The binder covers a mixed surface on an ABM domain-containing protein from Gammaproteobacteria: a largely hydrophobic helical patch, a charged loop running into a strand, and a second loop near the N-terminus. Every effect on binding described here comes from computation on modelled structures, and neither structures nor effects have been measured.

Target sequence: MSQNVVEIVKFKLAPGVSEQDFLPLNEAFQAFIAEQPGLLYRSLAKQPDNHGYIDVIYWQSMEDSKRTAEAFNNSAACMDFLALIDKDSVVMTHNMIIAQSACTG

Starting antibody Fv: VH: QVQLQQSGPRLVRPSQTLSLTCAISGDSVRNPLAIWSWIRQSPSRGLEWLGRTEASPRVRNDYAVSVKSRITVNPDTSRNQFTLQLNSVTPEDTALYYCARLLIEVPEWRRLFDYWGQGTLVTVSS VL: QSALTQPASVSGSPGQSITISCTGTSSNIGGGNPVSWYQQHPDKAPKVLLYEAEPANSGVSSRFSGSKSGNTASLTISGLQAEDQADYHCSSKADSRTYVFGGGTKLTVL

In silico complex, binder last:
Amino acid sequence: MSQNVVEIVKFKLAPGVSEQDFLPLNEAFQAFIAEQPGLLYRSLAKQPDNHGYIDVIYWQSMEDSKRTAEAFNNSAACMDFLALIDKDSVVMTHNMIIAQSACTG
Amino acid sequence: QVQLQQSGPRLVRPSQTLSLTCAISGDSVRNPLAIWSWIRQSPSRGLEWLGRTEASPRVRNDYAVSVKSRITVNPDTSRNQFTLQLNSVTPEDTALYYCARLLIEVPEWRRLFDYWGQGTLVTVSS
Amino acid sequence: QSALTQPASVSGSPGQSITISCTGTSSNIGGGNPVSWYQQHPDKAPKVLLYEAEPANSGVSSRFSGSKSGNTASLTISGLQAEDQADYHCSSKADSRTYVFGGGTKLTVL
């Protein structure tokens, strides 16, 4: 029985990259991830005071997130997205979800 | 398979510039998941990270504070290699120099020095 | 002096378990930065063993394991074998873009 997973990614843009440059490639990445089996929800948030971004991605299972990683590595759009971020700033965790409230939206 | 082949002089006089080259096969210096590094080893200091370069999308370099004023690391896309220049060397710079790939493994973002060159023993002596 | 502190040497007999420590500061290991471990046989380049507590790849024996608590990481080798005789180095990210290594530990198999 699979357990839902939340993937949390903190990152900053690469030096010299503006948010204006980044956002179109995020749209392409969003199109990629929306087609991945097991995606439940994604929110990309901007941290205050230029501390970077937080990408919160909900998956049906750990296996779904791992399979998406393989597809990510073979996608030119995903590599273009990766090129705009500071690779050493990335902090990523995958967490088993043990409780959730109902969403009324 | 990735291979890193080092070349450069093994004897350098004090105050001169130490120059080494690391040729890459089985990967590209422009690989967006790779960061190319120089690390040296001596009996008194062990392994010492010196600095690194990323070639994609733009060249970005970072250096250890201890050598920052004297070091340059550059990618060479046309020859699929990267270089180390260390200026104003002293006998304290005598060491076995390694180049290494720091691979970023997605999606976990593990960062590993997974391939190393064969090493170049550089002696700084008058 | 290296940024990460390791014992200069450790020894053990075949079949025993040994542990090698790697102690940093709050600016590296203590700040939650991941620790990696490298094995180096004589006259060879280092070879990656562990990332955090896990083998770096499928070629690394399950006899190698790691742990981390506070400012200290540890490499444990169980079922010690003659071929484990080598130098062992820890590494961690020192800040957002730089790295540091331990001074290295020479393991002798008696």
């Amino acid at each position: 029985m699979s357990q839902n997973v939340v993937e949390i990614v903190k990152f900053k843009l690469a030096p010299g990259v503006s948010e204006q440059d980044f956002l179109p490639l995020n749209e392409a990445f969003q199109a990629f991830i929306a087609e991945q089996p097991g995606l439940l929800y994604r929110s990309l948030a901007k941290q205050p005071d230029n501390h970077g971004y937080i990408d919160v991605i909900y998956w049906q299972s750990m296996e779904d997130s791992k399979r998406t990683a393989e597809a990510f590595n073979n996608s030119a759009a995903c590599m273009d997205f990766l090129a705009l971020i500071d690779k050493d700033s990335v902090v990523m965790t995958h967490n088993m979800i043990i409780a959730q409230s109902a969403c009324t939206g | 398979q990735v291979q890193l082949q080092q070349s450069g002089p093994r004897l350098v006089r004090p105050s001169q510039t130490l120059s080494l080259t690391c040729a890459i096969s089985g990967d590209s210096v422009r690989n967006p998941l790779a960061i190319w590094s120089w690390i040296r080893q001596s009996p008194s200091r062990g392994l010492e990270w010196l600095g690194r370069t990323e070639a994609s999308p733009r060249v970005r370099n970072d250096y250890a504070v201890s050598v920052k004023s004297r070091i340059t690391v550059n990618p060479d896309t046309s020859r699929n290699q990267f270089t180390l220049q260390l200026n104003s060397v002293t006998p304290e710079d005598t060491a076995l120099y390694y180049c290494a790939r720091l691979l970023i493994e997605v999606p976990e973002w593990r960062r590993l020095f997974d391939y190393w060159g064969q090493g170049t023993l550089v002696t700084v002596s008058s | 002096q290296s940024a990460l502190t390791q014992p200069a040497s450790v020894s053990g007999s075949p079949g025993q378990s040994i542990t090698i420590s790697c102690t940093g500061t709050s600016s590296n290991i203590g700040g939650g930065n991941p620790v990696s471990w490298y094995q180096q046989h004589p006259d060879k380049a280092p070879k990656v063993l562990l990332y955090e507590a896990e083998p770096a790849n499928s070629g690394v024996s399950s006899r190698f394991s790691g742990s981390k608590s506070g400012n200290t990481a540890s490499l444990t080798i169980s079922g010690l074998q003659a071929e484990d005789q080598a130098d062992y180095h820890c590494s961690s990210k020192a800040d957002s873009r730089t790295y540091v290594f331990g001074g290295g530990t020479k393991l002798t198999v008696l």

Numbering is sequential along each chain, and residues called heavy or light belong to the binder. At the start, heavy Trp109 lies against target Leu82, Ile85, Lys87, Val90 and Met92. Heavy Glu54, heavy Arg52 and light Arg97 form salt bridges with target Lys87, Asp88 and Asp86, respectively.

## Round 1: heavy position 52

The heavy p.Arg52Asn variant is predicted to bind the target about as well as the start, which remains the running best. The short, neutral asparagine gives up the CDR-H2 salt bridge to target Asp88 and finds no stable partner. Light Arg97 now pairs with that aspartate and CDR-H1 adds helical contacts, while three hydrogen bonds to the charged loop disappear.

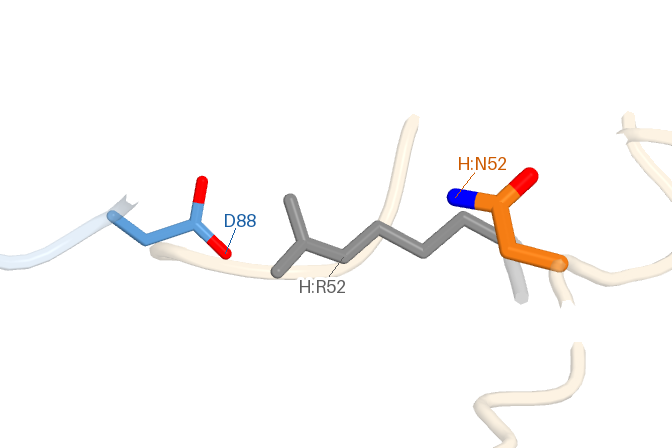
Heavy p.Arg52Asn near target Asp88, with the old side chain gray, the new one orange and target residues blue. Only one of the repeated predictions is pictured each time, with dashes for its possible hydrogen bonds; a bond that most other predictions lack is treated as absent in the text.

## Round 2: heavy position 58

Heavy p.Arg58Tyr leaves predicted affinity essentially as it is and is not kept. The CDR-H2 arginine has no lasting contact, whereas tyrosine hydrogen-bonds to the backbone of target Pro15 and Gly16. The contacts do not explain why these added bonds bring no benefit.

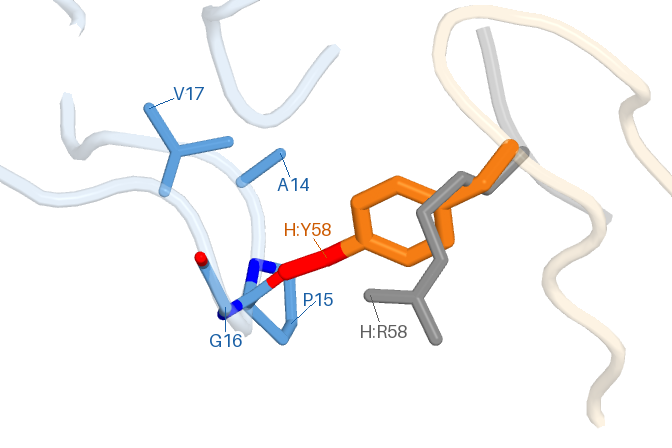
Heavy p.Arg58Tyr beside target Ala14, Pro15, Gly16 and Val17.

## Round 3: heavy position 52

With heavy p.Arg52His, the binder is expected to bind much as before, so arginine stays. Histidine, like asparagine, loses the salt bridge to target Asp88, and heavy Pro32 and Leu33 again gain contacts with target Ala83 and Met79. Both results suggest that this bridge is dispensable, perhaps because nearby packing compensates.

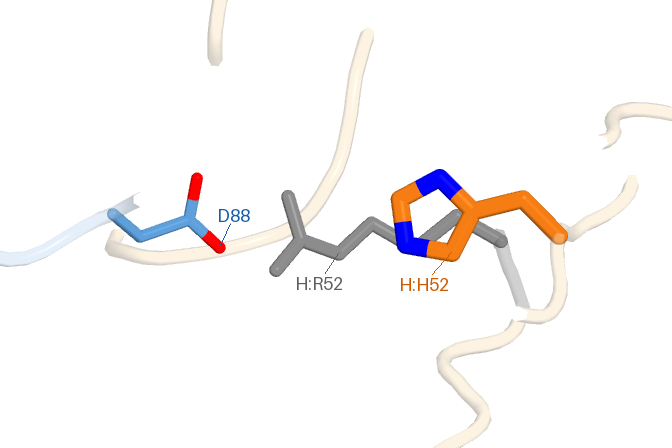
Heavy p.Arg52His near target Asp88.

## Round 4: heavy position 56

The heavy p.Ser56Thr variant is predicted to bind the target far better and becomes the running best. Threonine preserves this CDR-H2 residue's backbone hydrogen bond to target Lys87 and, with its extra methyl group, also rests against target Ala83. Heavy Pro32, Ile35 and Pro57 gain contacts with target Ala83, Lys87 and Ala14, respectively, although light Tyr99 loses its bond to target Asp88. The branched side chain plausibly fills a small nonpolar gap and steadies its loop.

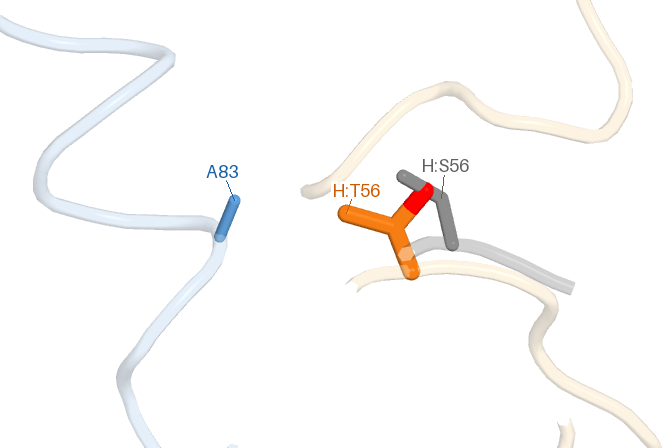
Heavy p.Ser56Thr beside target Ala83.

## Round 5: heavy position 57

Heavy p.Pro57Val greatly weakens predicted affinity and is discarded. Proline lies against target Ala14, but valine holds no consistent contact, and neighbouring heavy Thr56 loses its backbone hydrogen bond to target Lys87. Because proline's ring restricts the backbone, its removal may disturb the shape of the CDR-H2 turn.

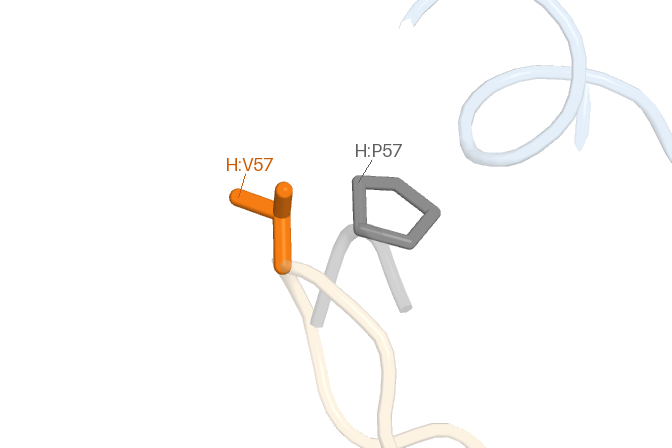
Heavy p.Pro57Val, with the old binder laid onto the new pose and no target residue close enough to draw.

## Round 6: heavy position 34

With heavy p.Ala34Ser, modelled binding is much the same, and alanine is retained. This CDR-H1 alanine only grazes target Lys87, and the serine hydroxyl finds no regular partner on the target, so little appears to be lost or gained.

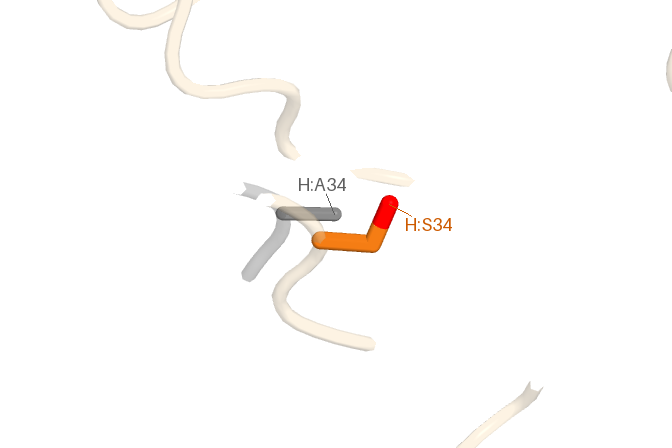
Heavy p.Ala34Ser, with no target residue near enough to be shown.

## Round 7: heavy position 60

The heavy p.Arg60Leu variant is predicted to bind worse than the running best and is set aside. The CDR-H2 arginine spans two target loops, resting on Pro15 and forming a salt bridge with Asp86. Leucine merely brushes target Ala14 and Pro15, and heavy Thr56 loses contact with target Ala83. Reach and positive charge probably both matter, and new bonds to target Asp88 elsewhere do not make up the difference.

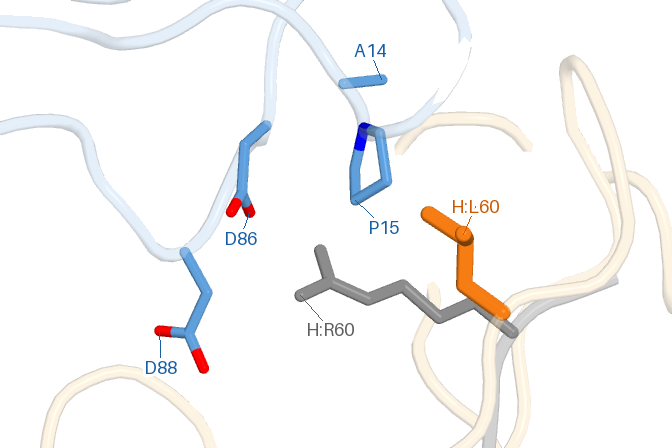
Heavy p.Arg60Leu with target Ala14, Pro15, Asp86 and Asp88.

## Round 8: heavy position 57

Heavy p.Pro57Glu lowers computed affinity, so proline stays. Glutamate gives up the contact with target Ala14, and heavy Thr56 comes away from target Ala83, although heavy Arg58 gains a salt bridge to target Asp21. A carboxylate may suit these nonpolar surroundings poorly, but the valine result points to the missing ring as a shared cause.

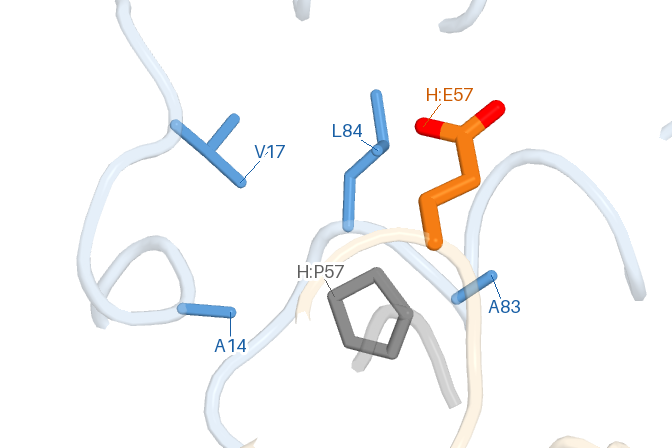
Heavy p.Pro57Glu with target Ala14, Val17, Ala83 and Leu84.

## Round 9: light position 96

With light p.Ser96Arg, the binder is expected to hold the target about as before, and the running best is unchanged. The CDR-L3 serine scarcely reaches target Asp88, while arginine lies against it and forms a salt bridge with target Asp86. That aspartate already has arginine partners, so another may add little beyond the cost of shedding water.

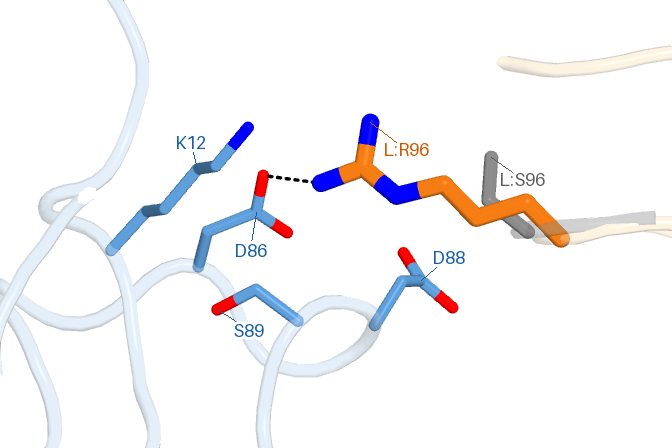
Light p.Ser96Arg near target Lys12, Asp86, Asp88 and Ser89.

## Round 10: heavy position 33

The heavy p.Leu33Tyr variant is predicted to bind worse and is dropped. Leucine in CDR-H1 contacts target Leu82; tyrosine keeps that contact, extends to target Met79 and hydrogen-bonds to target Asn73. However, heavy Pro32 and Ile35 lose their packing against target Ala83 and Lys87, suggesting that the bulky ring fits at its neighbours' expense.

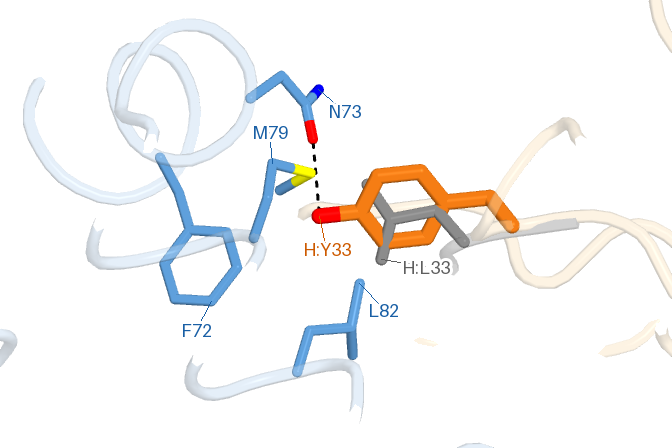
Heavy p.Leu33Tyr with target Phe72, Asn73, Met79 and Leu82.

## Round 11: heavy position 57

Heavy p.Pro57Phe weakens modelled affinity and is not carried forward. Phenylalanine exchanges target Ala14 for target Val17, Ala83 and Leu84, a chemically reasonable match. Yet heavy Pro32 loses both its packing against target Ala83 and its backbone bond to target Lys87. With branched, acidic and aromatic replacements all faring worse, proline's backbone geometry seems more valuable than additional hydrophobic contact.

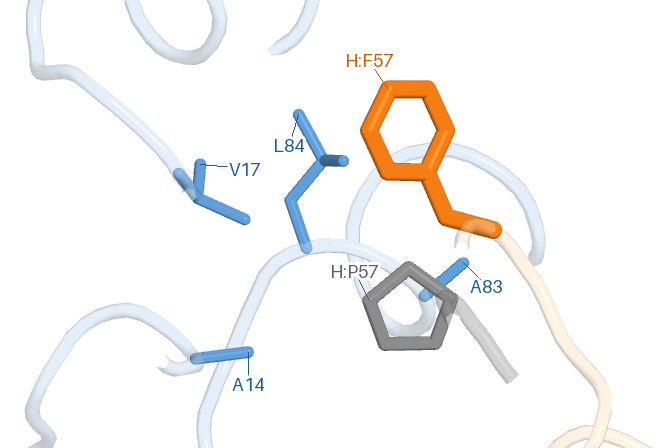
Heavy p.Pro57Phe among target Ala14, Val17, Ala83 and Leu84.

## Round 12: heavy position 111

With heavy p.Arg111Met, the binder is predicted to bind more avidly, and the substitution joins heavy Thr56 in the running best. The CDR-H3 arginine hydrogen-bonds to the backbone of target Lys87 and Val90, whereas methionine only skims target Lys87 and Asp88. Heavy Trp109 gains a hydrogen bond to the backbone of target Lys87, while heavy Pro32 loses its bond to that residue. A flexible, neutral side chain may avoid the cost of partly burying a charge and let the tryptophan engage the loop.

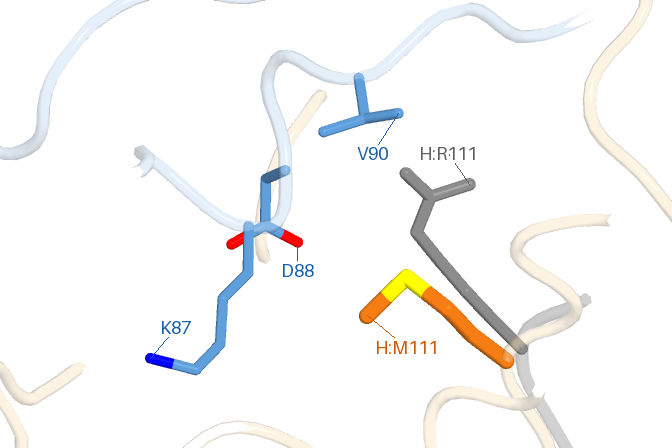
Heavy p.Arg111Met beside target Lys87, Asp88 and Val90.

## Round 13: heavy position 33

The heavy p.Leu33Thr variant is computed to bind about as well as the running best, which keeps leucine. Leucine now sits against target Met79 and Leu82, which the shorter threonine hardly reaches. Taken with the tyrosine result, this suggests that the position tolerates lost packing more readily than added bulk.

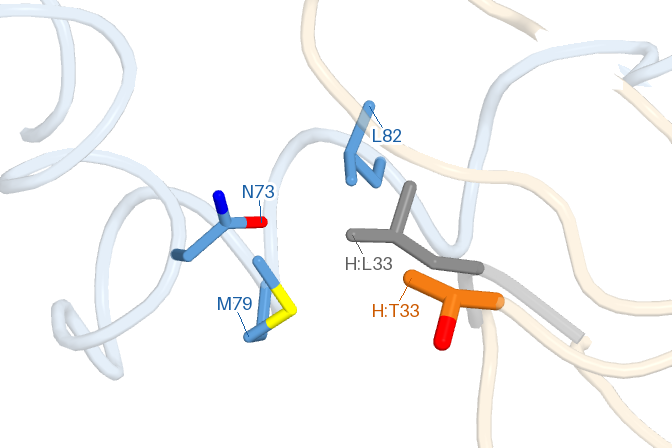
Heavy p.Leu33Thr near target Asn73, Met79 and Leu82.

## Round 14: heavy position 107

Heavy p.Pro107Ser improves predicted affinity and enters the running best. Proline presses against target Ala69 and His94, while serine makes only glancing contact with these and target Met92. Nearby, heavy Val106 gains packing against target Phe72, and heavy Met111 against target Asp88. Releasing the proline constraint may allow CDR-H3 to settle more favourably, in contrast to CDR-H2.

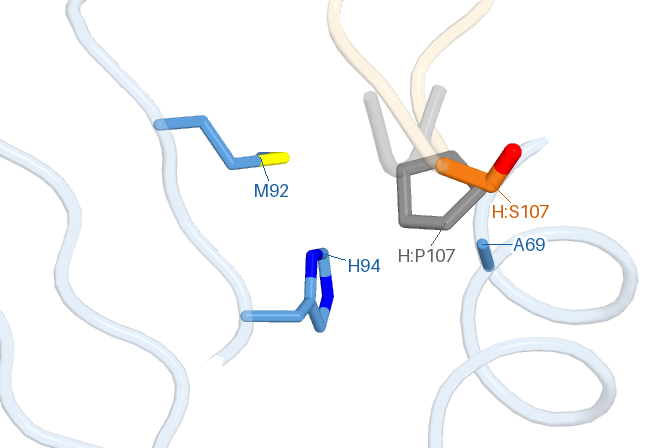
Heavy p.Pro107Ser with target Ala69, Met92 and His94.

## Round 15: heavy position 106

With heavy p.Val106Leu, binding is expected to stay much as it is, and valine remains. Both side chains contact target Phe72, but the longer leucine trades target Ala69 for Leu82. One hydrophobic contact apparently stands in for another, and renewed CDR-H1 contacts with target Lys87 bring no clear advantage.

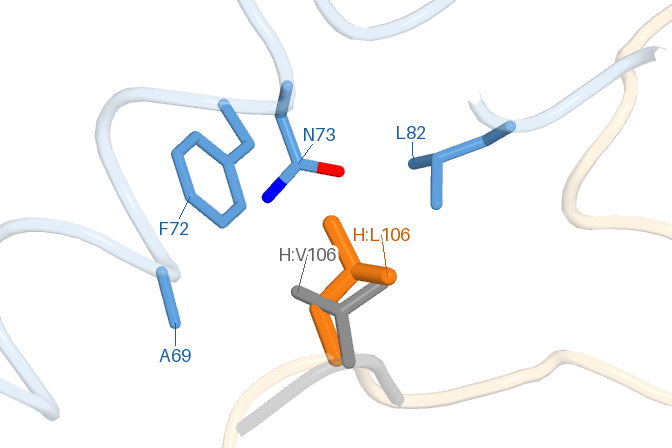
Heavy p.Val106Leu with target Ala69, Phe72, Asn73 and Leu82.

## Round 16: light position 96

The light p.Ser96Asn variant is predicted to bind about equally well and is not adopted. Asparagine, like serine, makes only marginal contact with target Asp88. Since arginine also changes little, this position probably contributes little to the interface.

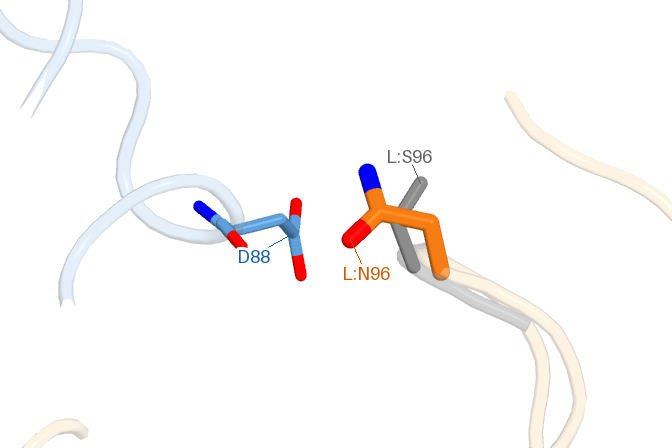
Light p.Ser96Asn near target Asp88.

## The resulting design and its interface

The best design overall is heavy p.Ser56Thr + p.Pro107Ser + p.Arg111Met. It is predicted to bind far better than the start, and its interface is modelled with confidence.

Final sequence: VH: QVQLQQSGPRLVRPSQTLSLTCAISGDSVRNPLAIWSWIRQSPSRGLEWLGRTEATPRVRNDYAVSVKSRITVNPDTSRNQFTLQLNSVTPEDTALYYCARLLIEVSEWRMLFDYWGQGTLVTVSS VL: QSALTQPASVSGSPGQSITISCTGTSSNIGGGNPVSWYQQHPDKAPKVLLYEAEPANSGVSSRFSGSKSGNTASLTISGLQAEDQADYHCSSKADSRTYVFGGGTKLTVL

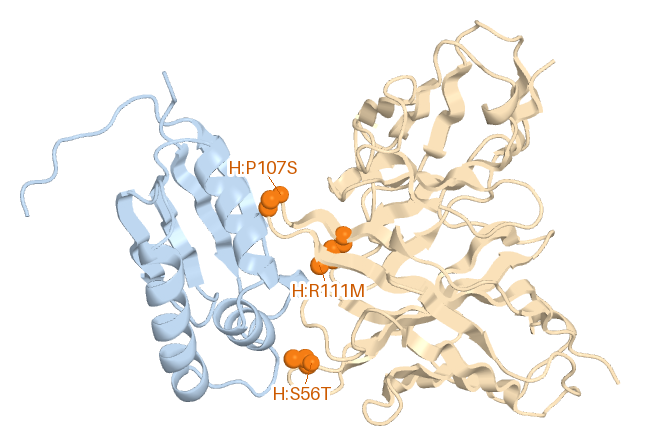
The whole final complex, with the target pale blue, the binder pale orange and side chains that differ from the start as orange spheres.

The predictions favour a binder that surrounds the target's charged loop with complementary charges and covers the adjoining surface with nonpolar groups. Heavy Glu54 pairs with target Lys87, light Arg97 pairs with target Asp86 and Asp88, and heavy Trp109 spans target Leu82, Lys87, Val90 and Met92. None of these three is varied, so their importance is inferred from contacts alone.

Among the varied heavy positions, the predictions favour a small branched threonine at 56 against target Ala83, a rigid proline at 57, and a long, positive arginine at 60 reaching target Asp86. In CDR-H3 they prefer serine to proline at 107 and neutral methionine to arginine at 111, and accept valine or leucine at 106 against target Phe72. They argue against replacing heavy Pro57, putting leucine at heavy 60 or enlarging heavy 33 to tyrosine. Extra polar bonds from heavy 58 or light 96 bring no predicted gain, so a new contact is best judged together with its effect on neighbouring residues.